We start from an antibody Fv that sits against the lipoyl-binding domain of glycine cleavage system H protein from Synechocystis sp. Every structure and binding effect here is computed, not measured in a laboratory.

Our target is: TATIGLSAFAVDELGDIVFVELPEEGDKVEFEQSMGAVESVKAASDLYSPVTGTVIEKNSALEDQPELLNQDPYGEEGWLIKVR

Our starting design is: VH: QVQLVESGGGVVRPGRSLRLSCAASGFTFSNYDMNWVRQAPGKGLEWVAYILAPTHDTYYRDSVKGRFTISRDDSKNTLYLQMNSLRTEDTAVYYCAREMLVEIGGFVINAAMDVWGLGTTVTVSS VL: DIVMTQSPLSLSVTPGEPASISCRSSQSLVFNPYDSMLDWYLQKPGHSPQLLIYLASKRASGVPDRFSGSGSGTEYTLKISRVEAEDVGVYYCMQGDDFPYTFGQGTKLEIK

Predicted structure:
């Protein structure tokens, strides 16, 4: 089981994040295949999975408040998903 | 300097309780998942419990589920292990250990215990 | 639970000679095609464990380059290219792939 967040470098490259789409709980994610998307004022990008596994939890708060990713990418509010 | 210091060990009879503490310094405690690992006298290492930084979700080895509770107080930079209904087989040195974050691609994930405390000894004997 | 099996359980090495320790898991520890959730720790006599290798092959900060890790799937190896006196202790592999996390039995390394 792994908890996944965006790296500080990735957040810095994107800038202010305004939208995030995460995989749903129960979805399978595969290494280097798109599992969702993130959009900032500068750019939009697919989220390519760093792992192959099954999503067991997502941080749904990010869909309402995507700016939490800029503040705390592996913290209480900025983590993305947990994968088995 | 990054440091973990355990305390609260002692000698107790079976059925009693102890609470271990682990004081963290030199790093942002609230960003790191944490572990308890134990080592019985003359034996190998045995993972005991895990607590996530983001959600405070907890995980335990089967032999301690329902008896032990891992918790953290991020405002005090302290990790705890509440040990109830102690048994002789719980006798061990207990270490707290920090789970490091590793970057893979544009992501970070938890991996490996990079910082360990000195340990605190718990002896359960009748 | 994932069972971790180390071999040998004891190893006596002449200083300056190589050493190799293997670790087998009861199921794959692969996280992605390049990384496995397999760590190596050293516990020197009288000390707390210290991290040597993470993700099967990456050296932890401050670990000499004579230590290297390799492997994937269910089989992993720690190699020490030239054993030094300070390397004595017990070596453990550990899987961090699935809870409960589990260690191998340990391999005691001694100097001849």
């Amino acid at each position: 089981t792994a908890t996944i967040g965006l790296s500080a470098f990735a957040v810095d490259e994107l800038g202010d994040i305004v939208f995030v789409e995460l995989p749903e709980e129960g979805d399978k994610v595969e290494f280097e295949q798109s599992m969702g998307a993130v959009e900032s004022v500068k750019a939009a990008s697919d989220l390519y999975s760093p792992v192959t596994g099954t999503v067991i939890e997502k941080n749904s708060a990010l869909e309402d408040q995507p700016e939490l990713l800029n503040q705390d990418p592996y913290g209480e509010e900025g983590w993305l998903i947990k994968v088995r | 300097q990054v440091q973990l210091v355990e305390s609260g060990g002692g000698v107790v009879r079976p059925g009693r309780s102890l609470r271990l503490s682990c004081a963290a310094s030199g790093f942002t405690f609230s960003n790191y998942d944490m572990n308890w690992v134990r080592q019985a006298p003359g034996k190998g290492l045995e993972w005991v419990a895990y607590i996530l930084a983001p959600t405070h979700d907890t995980y335990y080895r089967d032999s301690v589920k329902g008896r032990f509770t891992i918790s953290r107080d991020d405002s005090k930079n302290t990790l705890y292990l509440q040990m109830n209904s102690l048994r002789t087989e719980d006798t061990a040195v207990y270490y707290c250990a920090r789970e490091m974050l590793v970057e893979i691609g544009g992501f970070v994930i938890n991996a490996a215990m990079d910082v360990w405390g000195l340990g605190t000894t718990v002896t359960v004997s009748s | 639970d994932i069972v971790m099996t180390q071999s040998p359980l004891s190893l006596s090495v002449t200083p300056g000679e190589p050493a190799s320790i293997s670790c087998r898991s009861s199921q794959s520890l692969v996280f992605n095609p390049y990384d496995s959730m397999l760590d190596w720790y050293l516990q020197k006599p009288g000390h707390s464990p210290q991290l040597l290798i993470y993700l099967a092959s990456k050296r932890a900060s401050g670990v000499p380059d004579r230590f290297s890790g390799s492997g994937s799937g269910t089989e992993y190896t720690l190699k020490i290219s030239r054993v030094e006196a300070e390397d004595v202790g017990v070596y453990y592999c550990m899987q961090g792939d699935d809870f409960p996390y589990t260690f191998g039995q340990g391999t005691k390394l001694e100097i001849k």

Numbering runs sequentially along each chain, without an antibody scheme. CDR-H3 pairs its backbone with target Gly5 and Ser7, while CDR-H2 faces target Trp79 and Lys82. CDR-L1 lies against target Phe31 and Pro50 through Thr52, and CDR-L3 meets target Thr1. Each round modifies the best design so far, which we call the incumbent.

## Round 1: heavy-chain L101R

With L101R in CDR-H3, the predicted interface is likely worse than the incumbent's. The leucine rests against target Tyr74, and the variant cannot be placed reliably. We can only infer that a charged side chain suits that ring less well here.

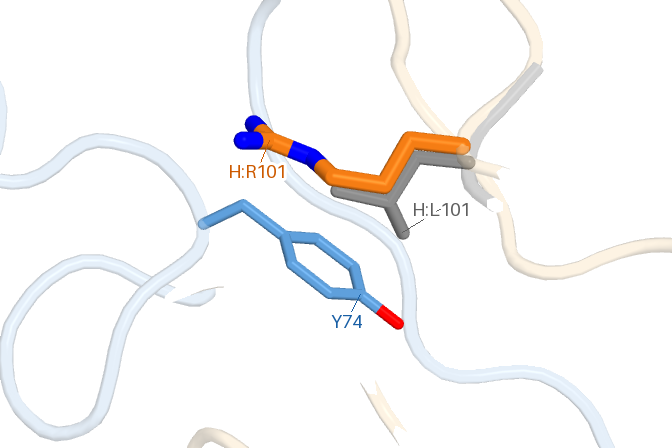
Heavy-chain L101R is shown with the old side chain gray, the new one orange and target Tyr74 blue. Here and below, any dashes link polar atoms that lie close in one sampled model; some don't hold up in repeat predictions, and the text doesn't count them.

## Round 2: light-chain N32S

In the model, N32S in CDR-L1 appears to leave the antibody worse at binding. The asparagine touches target Phe31 and hydrogen-bonds to the backbone of target Pro50. Serine may be too short to do both, though its position is uncertain.

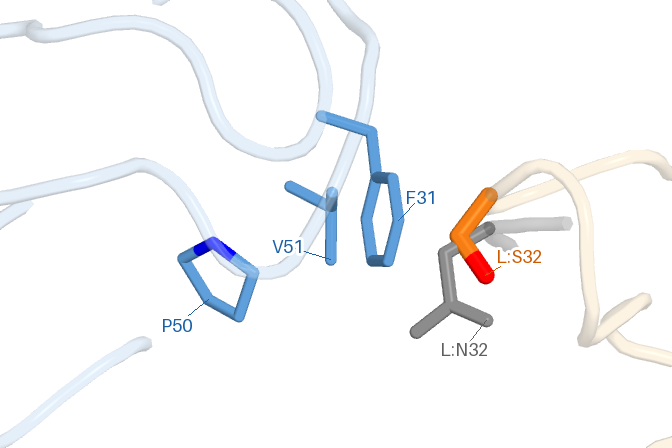
Light-chain N32S appears with target Phe31, Pro50 and Val51.

## Round 3: heavy-chain N110L

If CDR-H3 takes on N110L, engagement is predicted to suffer. The asparagine makes a hydrogen bond to the backbone of target Thr3. We get no dependable structure for the variant, but a leucine side chain cannot make that bond.

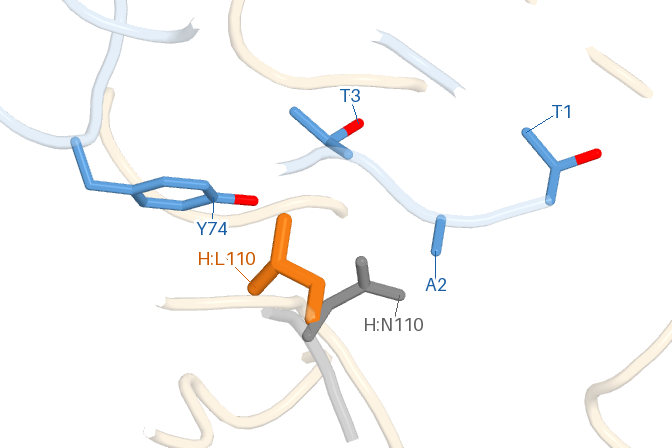
Here is heavy-chain N110L with target Thr1, Ala2, Thr3 and Tyr74.

## Round 4: heavy-chain F107T

In the F107T variant, the modelled hold is weaker. This CDR-H3 phenylalanine lies in a largely hydrophobic patch that includes target Ile4, Leu6, Met35, Leu47, Tyr48, Pro50 and Leu80. The new arrangement is unresolved, but a small, polar threonine presumably leaves much of that surface uncovered.

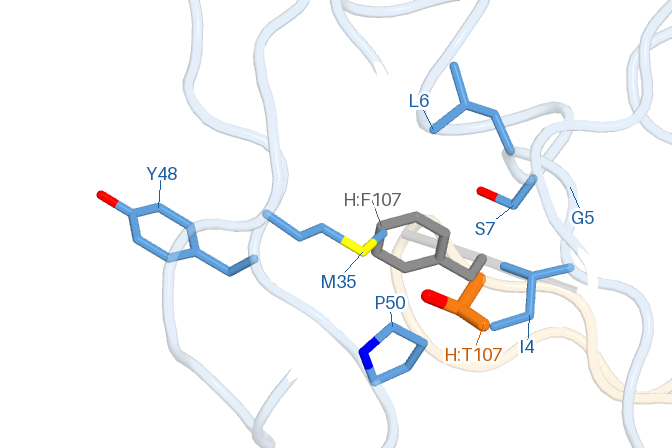
Heavy-chain F107T is laid onto the earlier pose, near target Ile4, Met35 and Tyr48.

## Round 5: heavy-chain Y59M

Y59M in CDR-H2 gives a computed interface that is likely poorer than the incumbent's. The tyrosine only grazes target Lys82, and the methionine has no trustworthy placement, so the contacts don't explain this loss.

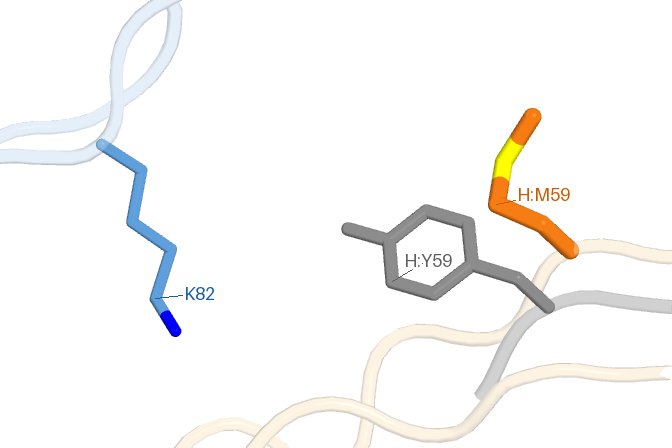
Heavy-chain Y59M appears with target Lys82.

## Round 6: heavy-chain P54H+D57Y

P54H+D57Y, both in CDR-H2, appears to worsen binding in the model. The proline leans on target Tyr74 and Trp79. The aspartate, though near target Glu57, forms a salt bridge with target Lys82. Losing that bridge could matter, but with paired substitutions and an uncertain complex, we can't assign blame.

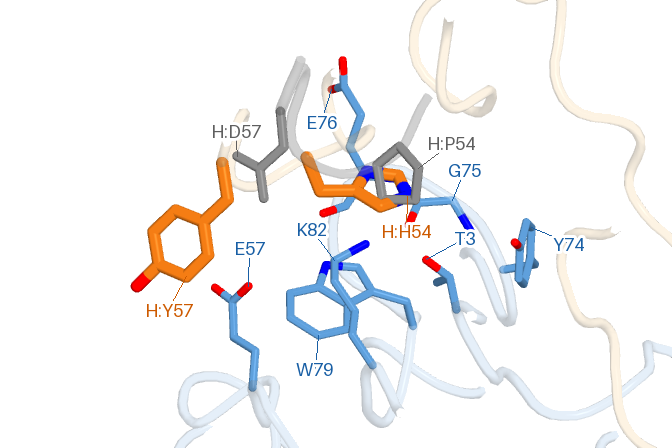
We see heavy-chain P54H+D57Y with target Glu57, Tyr74, Trp79 and Lys82.

## Round 7: light-chain Y101F

If CDR-L3 takes on Y101F, we expect impaired engagement. The tyrosine merely brushes target Thr1, and phenylalanine removes just its hydroxyl. Even so, no convincing complex emerges, and the contacts offer no reason why.

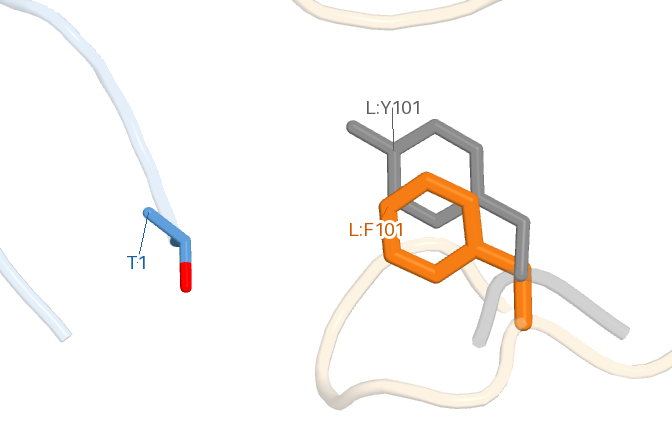
Light-chain Y101F appears with target Thr1.

## Round 8: heavy-chain D33F+F107T

With D33F+F107T, the predicted grip is weaker. The CDR-H1 aspartate that hydrogen-bonds to target Tyr74 is gone, along with the CDR-H3 ring in the hydrophobic patch. The variant's placement is unclear, and since F107T already loses alone, we learn little about D33F.

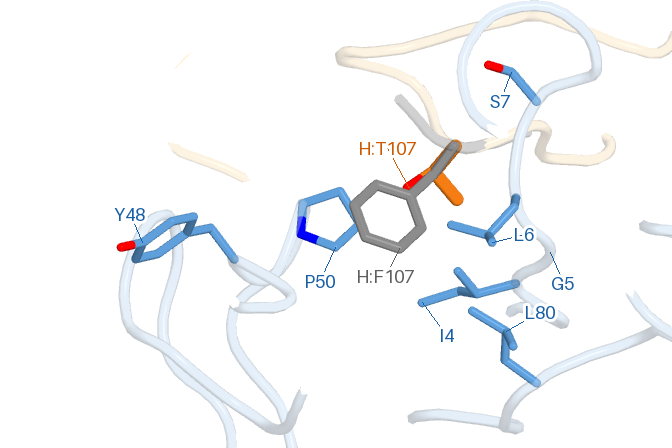
Heavy-chain F107T is overlaid on the earlier pose, with target Ile4, Tyr48 and Leu80.

## Round 9: heavy-chain N110V

For N110V, the modelled interface likely falls below the incumbent's. Like leucine, valine cannot replace the asparagine's hydrogen bond to the target Thr3 backbone, and it too yields no reliable structure. Together they suggest that this position benefits from its polar amide.

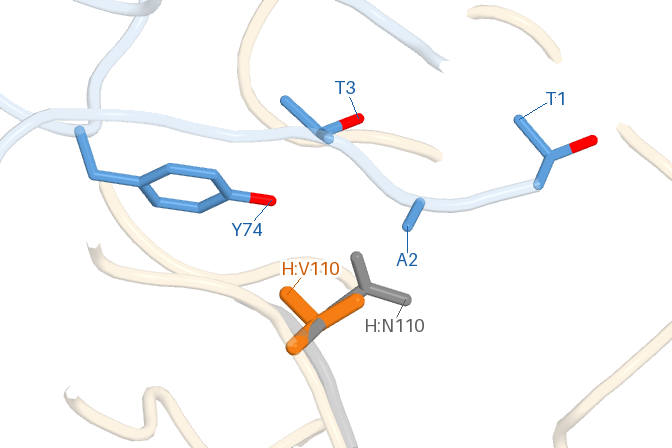
Heavy-chain N110V is drawn with target Thr1, Ala2, Thr3 and Tyr74.

## Round 10: heavy-chain T55Y+F107S

In the model, T55Y+F107S appears to make a poorer binder. The CDR-H2 threonine touches target Trp79 and hydrogen-bonds to target Lys82. Tyrosine might crowd that spot, and serine probably covers little of the phenylalanine's hydrophobic patch. The new contacts are unknown, and we can't separate the effects.

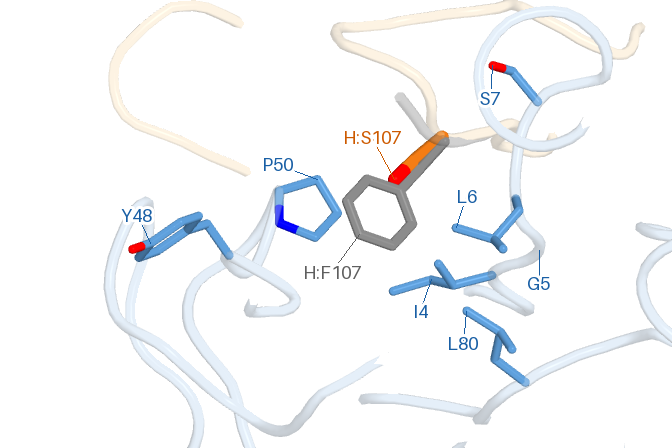
Heavy-chain F107S is laid onto the earlier pose, beside target Leu6, Tyr48 and Pro50.

## Round 11: heavy-chain L52D

If CDR-H2 takes on L52D, engagement is predicted to be greatly enhanced. Where leucine simply rests against target Lys82, aspartate forms a salt bridge with it. The side chains are similar in size, so the gain plausibly comes from giving the lysine an opposite charge. We carry L52D forward in the new incumbent.

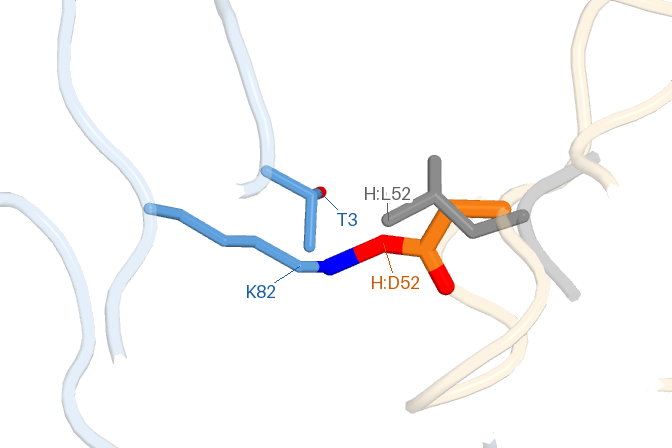
Heavy-chain L52D appears with target Thr3 and Lys82.

## Round 12: heavy-chain P54R + light-chain F31I

With heavy-chain P54R + light-chain F31I, the computed hold is stronger. In the incumbent, the proline contacts target Trp79. Arginine keeps that contact, extends to target Thr3, Tyr74, Gly75 and Glu76, and hydrogen-bonds to the Tyr74 backbone. A long, positive side chain seems suited to this loop with its acidic residue.

In CDR-L1, isoleucine does what phenylalanine does, touching target Val51 and pairing backbones with target Thr52. Elsewhere, heavy-chain Asp52 and Tyr59 gain hydrogen bonds to target Thr3 and Lys82 respectively, and heavy-chain Thr55 meets target Glu57, while heavy-chain Val108 loses its packing against target Gly5. The contacts point toward arginine, but neither substitution is tested alone. Both go forward.

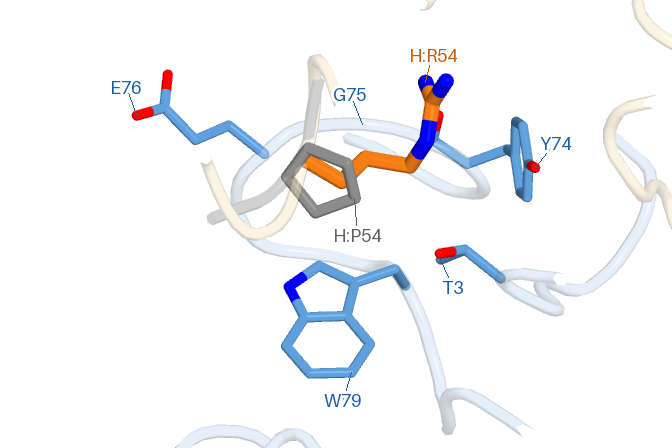
Heavy-chain P54R is drawn with target Thr3, Tyr74, Gly75, Glu76 and Trp79.

## Round 13: light-chain N32Y

For N32Y, the predicted interface is likely far worse than the incumbent's. We again remove the asparagine that touches target Phe31 and bonds to the target Pro50 backbone. Tyrosine cannot be positioned with confidence, and it may be too bulky to preserve that geometry.

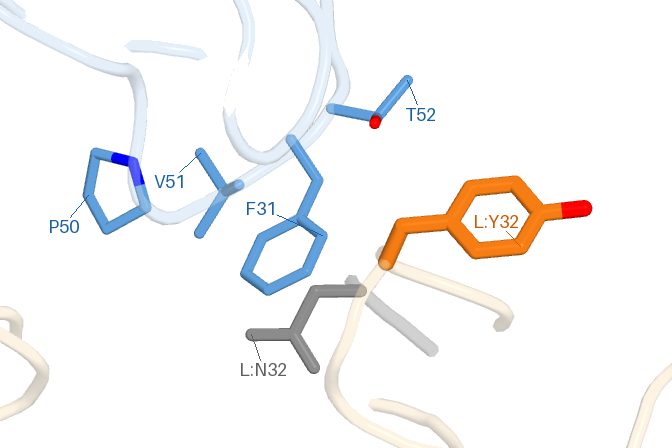
Light-chain N32Y appears with target Phe31, Pro50, Val51 and Thr52.

## Round 14: heavy-chain R54G

In the model, R54G appears to weaken binding. Glycine only skims target Gly75, Glu76 and Trp79, giving up the arginine's broad contact and hydrogen bond. Heavy-chain Thr55 also loses target Glu57, and heavy-chain Asn110 loses target Ala2 and a hydrogen bond to target Tyr74, although heavy-chain Val108 regains its packing against target Gly5. This suggests that arginine both contributes directly and steadies its surroundings.

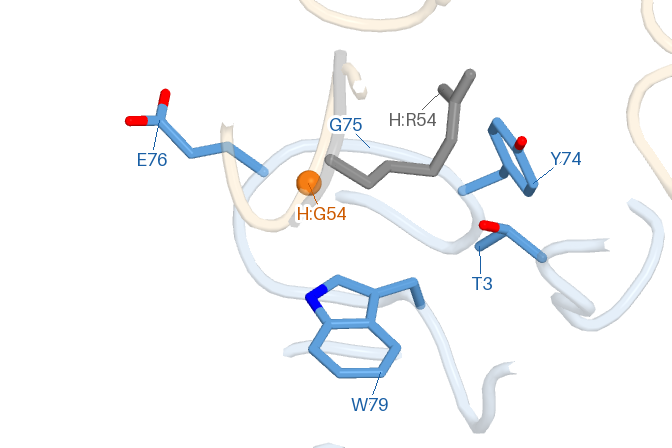
Here is heavy-chain R54G with target Thr3, Tyr74, Gly75, Glu76 and Trp79.

## Round 15: heavy-chain D57N+I104F

If the antibody takes on D57N+I104F, we expect engagement to be severely impaired. Asparagine replaces a like-charge encounter with target Glu57 by a hydrogen bond, but gives up the salt bridge to target Lys82. Heavy-chain Thr55 and Tyr59 also lose their bonds to that lysine, and heavy-chain Arg54 leaves target Thr3. In CDR-H3, phenylalanine touches target Pro50 just as isoleucine does. The disrupted lysine network is a plausible cause, though I104F may contribute.

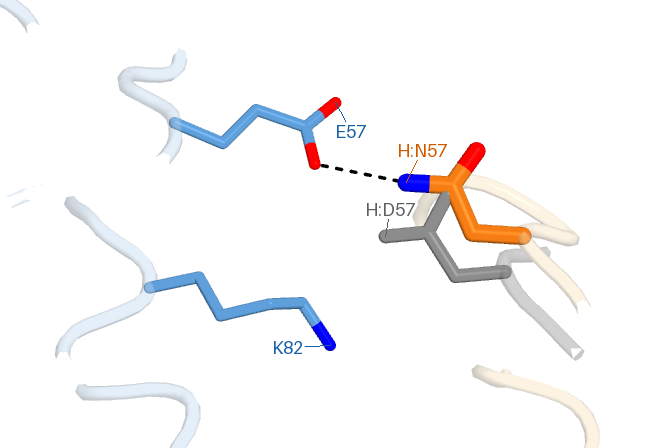
Heavy-chain D57N appears with target Glu57 and Lys82.

## Round 16: light-chain F99D

In the F99D variant, the predicted hold is about the same. This CDR-L3 position trades contact with target Thr1 for a glancing approach to target Arg84. Heavy-chain Glu103 and Asn110 stop packing against target Ser7 and Ala2, respectively. The ring seems dispensable, but with no gain we keep the incumbent.

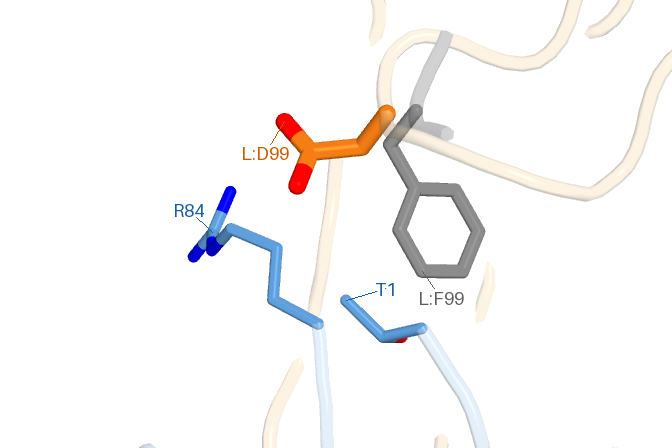
Light-chain F99D is drawn with target Thr1 and Arg84.

## Round 17: heavy-chain F107R+I109L

For F107R+I109L, the computed interface is likely far poorer than the incumbent's. Both original CDR-H3 residues touch target Ile4, and the variant has no dependable placement. Putting a charge into the phenylalanine's hydrophobic patch is probably costly, although we can't isolate the leucine's share.

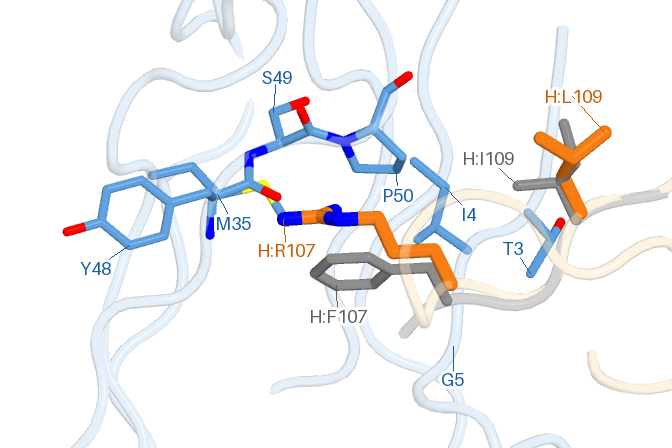
Heavy-chain F107R+I109L is overlaid on the earlier pose, with target Ile4, Met35 and Tyr48.

## Round 18: heavy-chain V108M + light-chain N32R

In the model, heavy-chain V108M + light-chain N32R appears to leave binding worse. Methionine keeps valine's contacts with target Gly5, Ser7 and Tyr74, and arginine keeps asparagine's with target Phe31 and Pro50. But heavy-chain Ile104, Phe107 and Ile109 lose target Pro50, Leu47 and Ile4, respectively. Perhaps the added bulk from either substitution nudges CDR-H3 out of place. The incumbent stays.

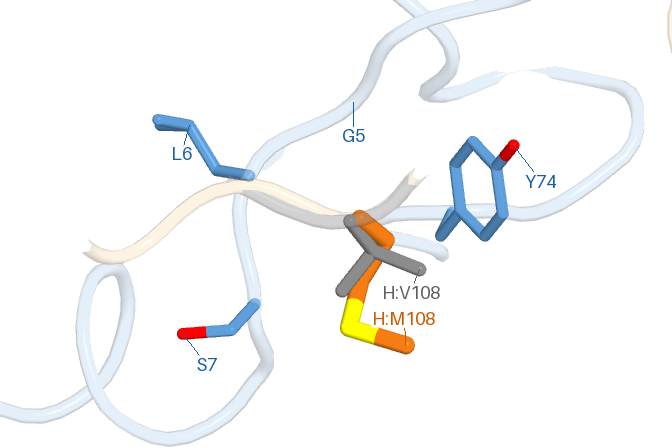
Heavy-chain V108M appears with target Gly5, Leu6, Ser7 and Tyr74.

## What this target wants

The best design overall carries heavy-chain L52D+P54R and light-chain F31I. It is predicted to bind far better than the start, with moderate confidence in the modelled interface.

Its sequence is: VH: QVQLVESGGGVVRPGRSLRLSCAASGFTFSNYDMNWVRQAPGKGLEWVAYIDARTHDTYYRDSVKGRFTISRDDSKNTLYLQMNSLRTEDTAVYYCAREMLVEIGGFVINAAMDVWGLGTTVTVSS VL: DIVMTQSPLSLSVTPGEPASISCRSSQSLVINPYDSMLDWYLQKPGHSPQLLIYLASKRASGVPDRFSGSGSGTEYTLKISRVEAEDVGVYYCMQGDDFPYTFGQGTKLEIK

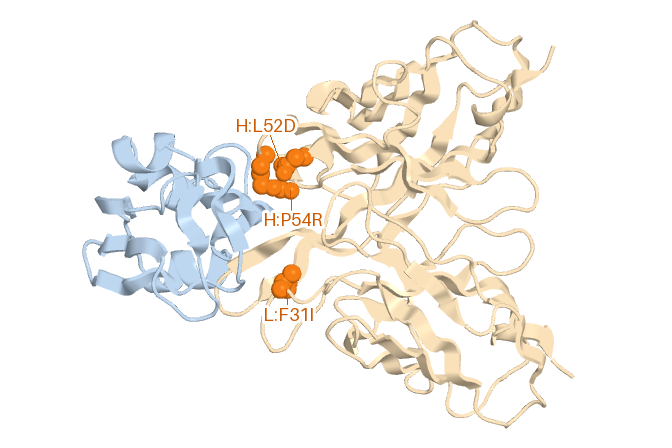
The whole complex shows the target in pale blue, the binder in pale orange and side chains that differ from the start as orange spheres.

So what do the predictions favor? In CDR-H3, they favor a large hydrophobic ring at heavy-chain 107, flanked by backbone pairing with target Gly5 and Ser7. In CDR-H2, they favor aspartates at heavy-chain 52 and 57 around target Lys82, supported by hydrogen bonds from heavy-chain Thr55 and Tyr59, though the tests of 55 and 57 involve paired substitutions. They also favor arginine at heavy-chain 54, reaching along the target's Tyr74 loop, and asparagines at heavy-chain 110 and light-chain 32, bonding to the target backbone.

Light-chain 31 and 99 look more forgiving. The predictions argue against small polar or charged residues at heavy-chain 107, aliphatic ones at heavy-chain 110, arginine in place of heavy-chain Leu101, and shrinking or enlarging light-chain Asn32. They also favor keeping heavy-chain Tyr59 and light-chain Tyr101, so faint contact alone does not make a residue safe to replace.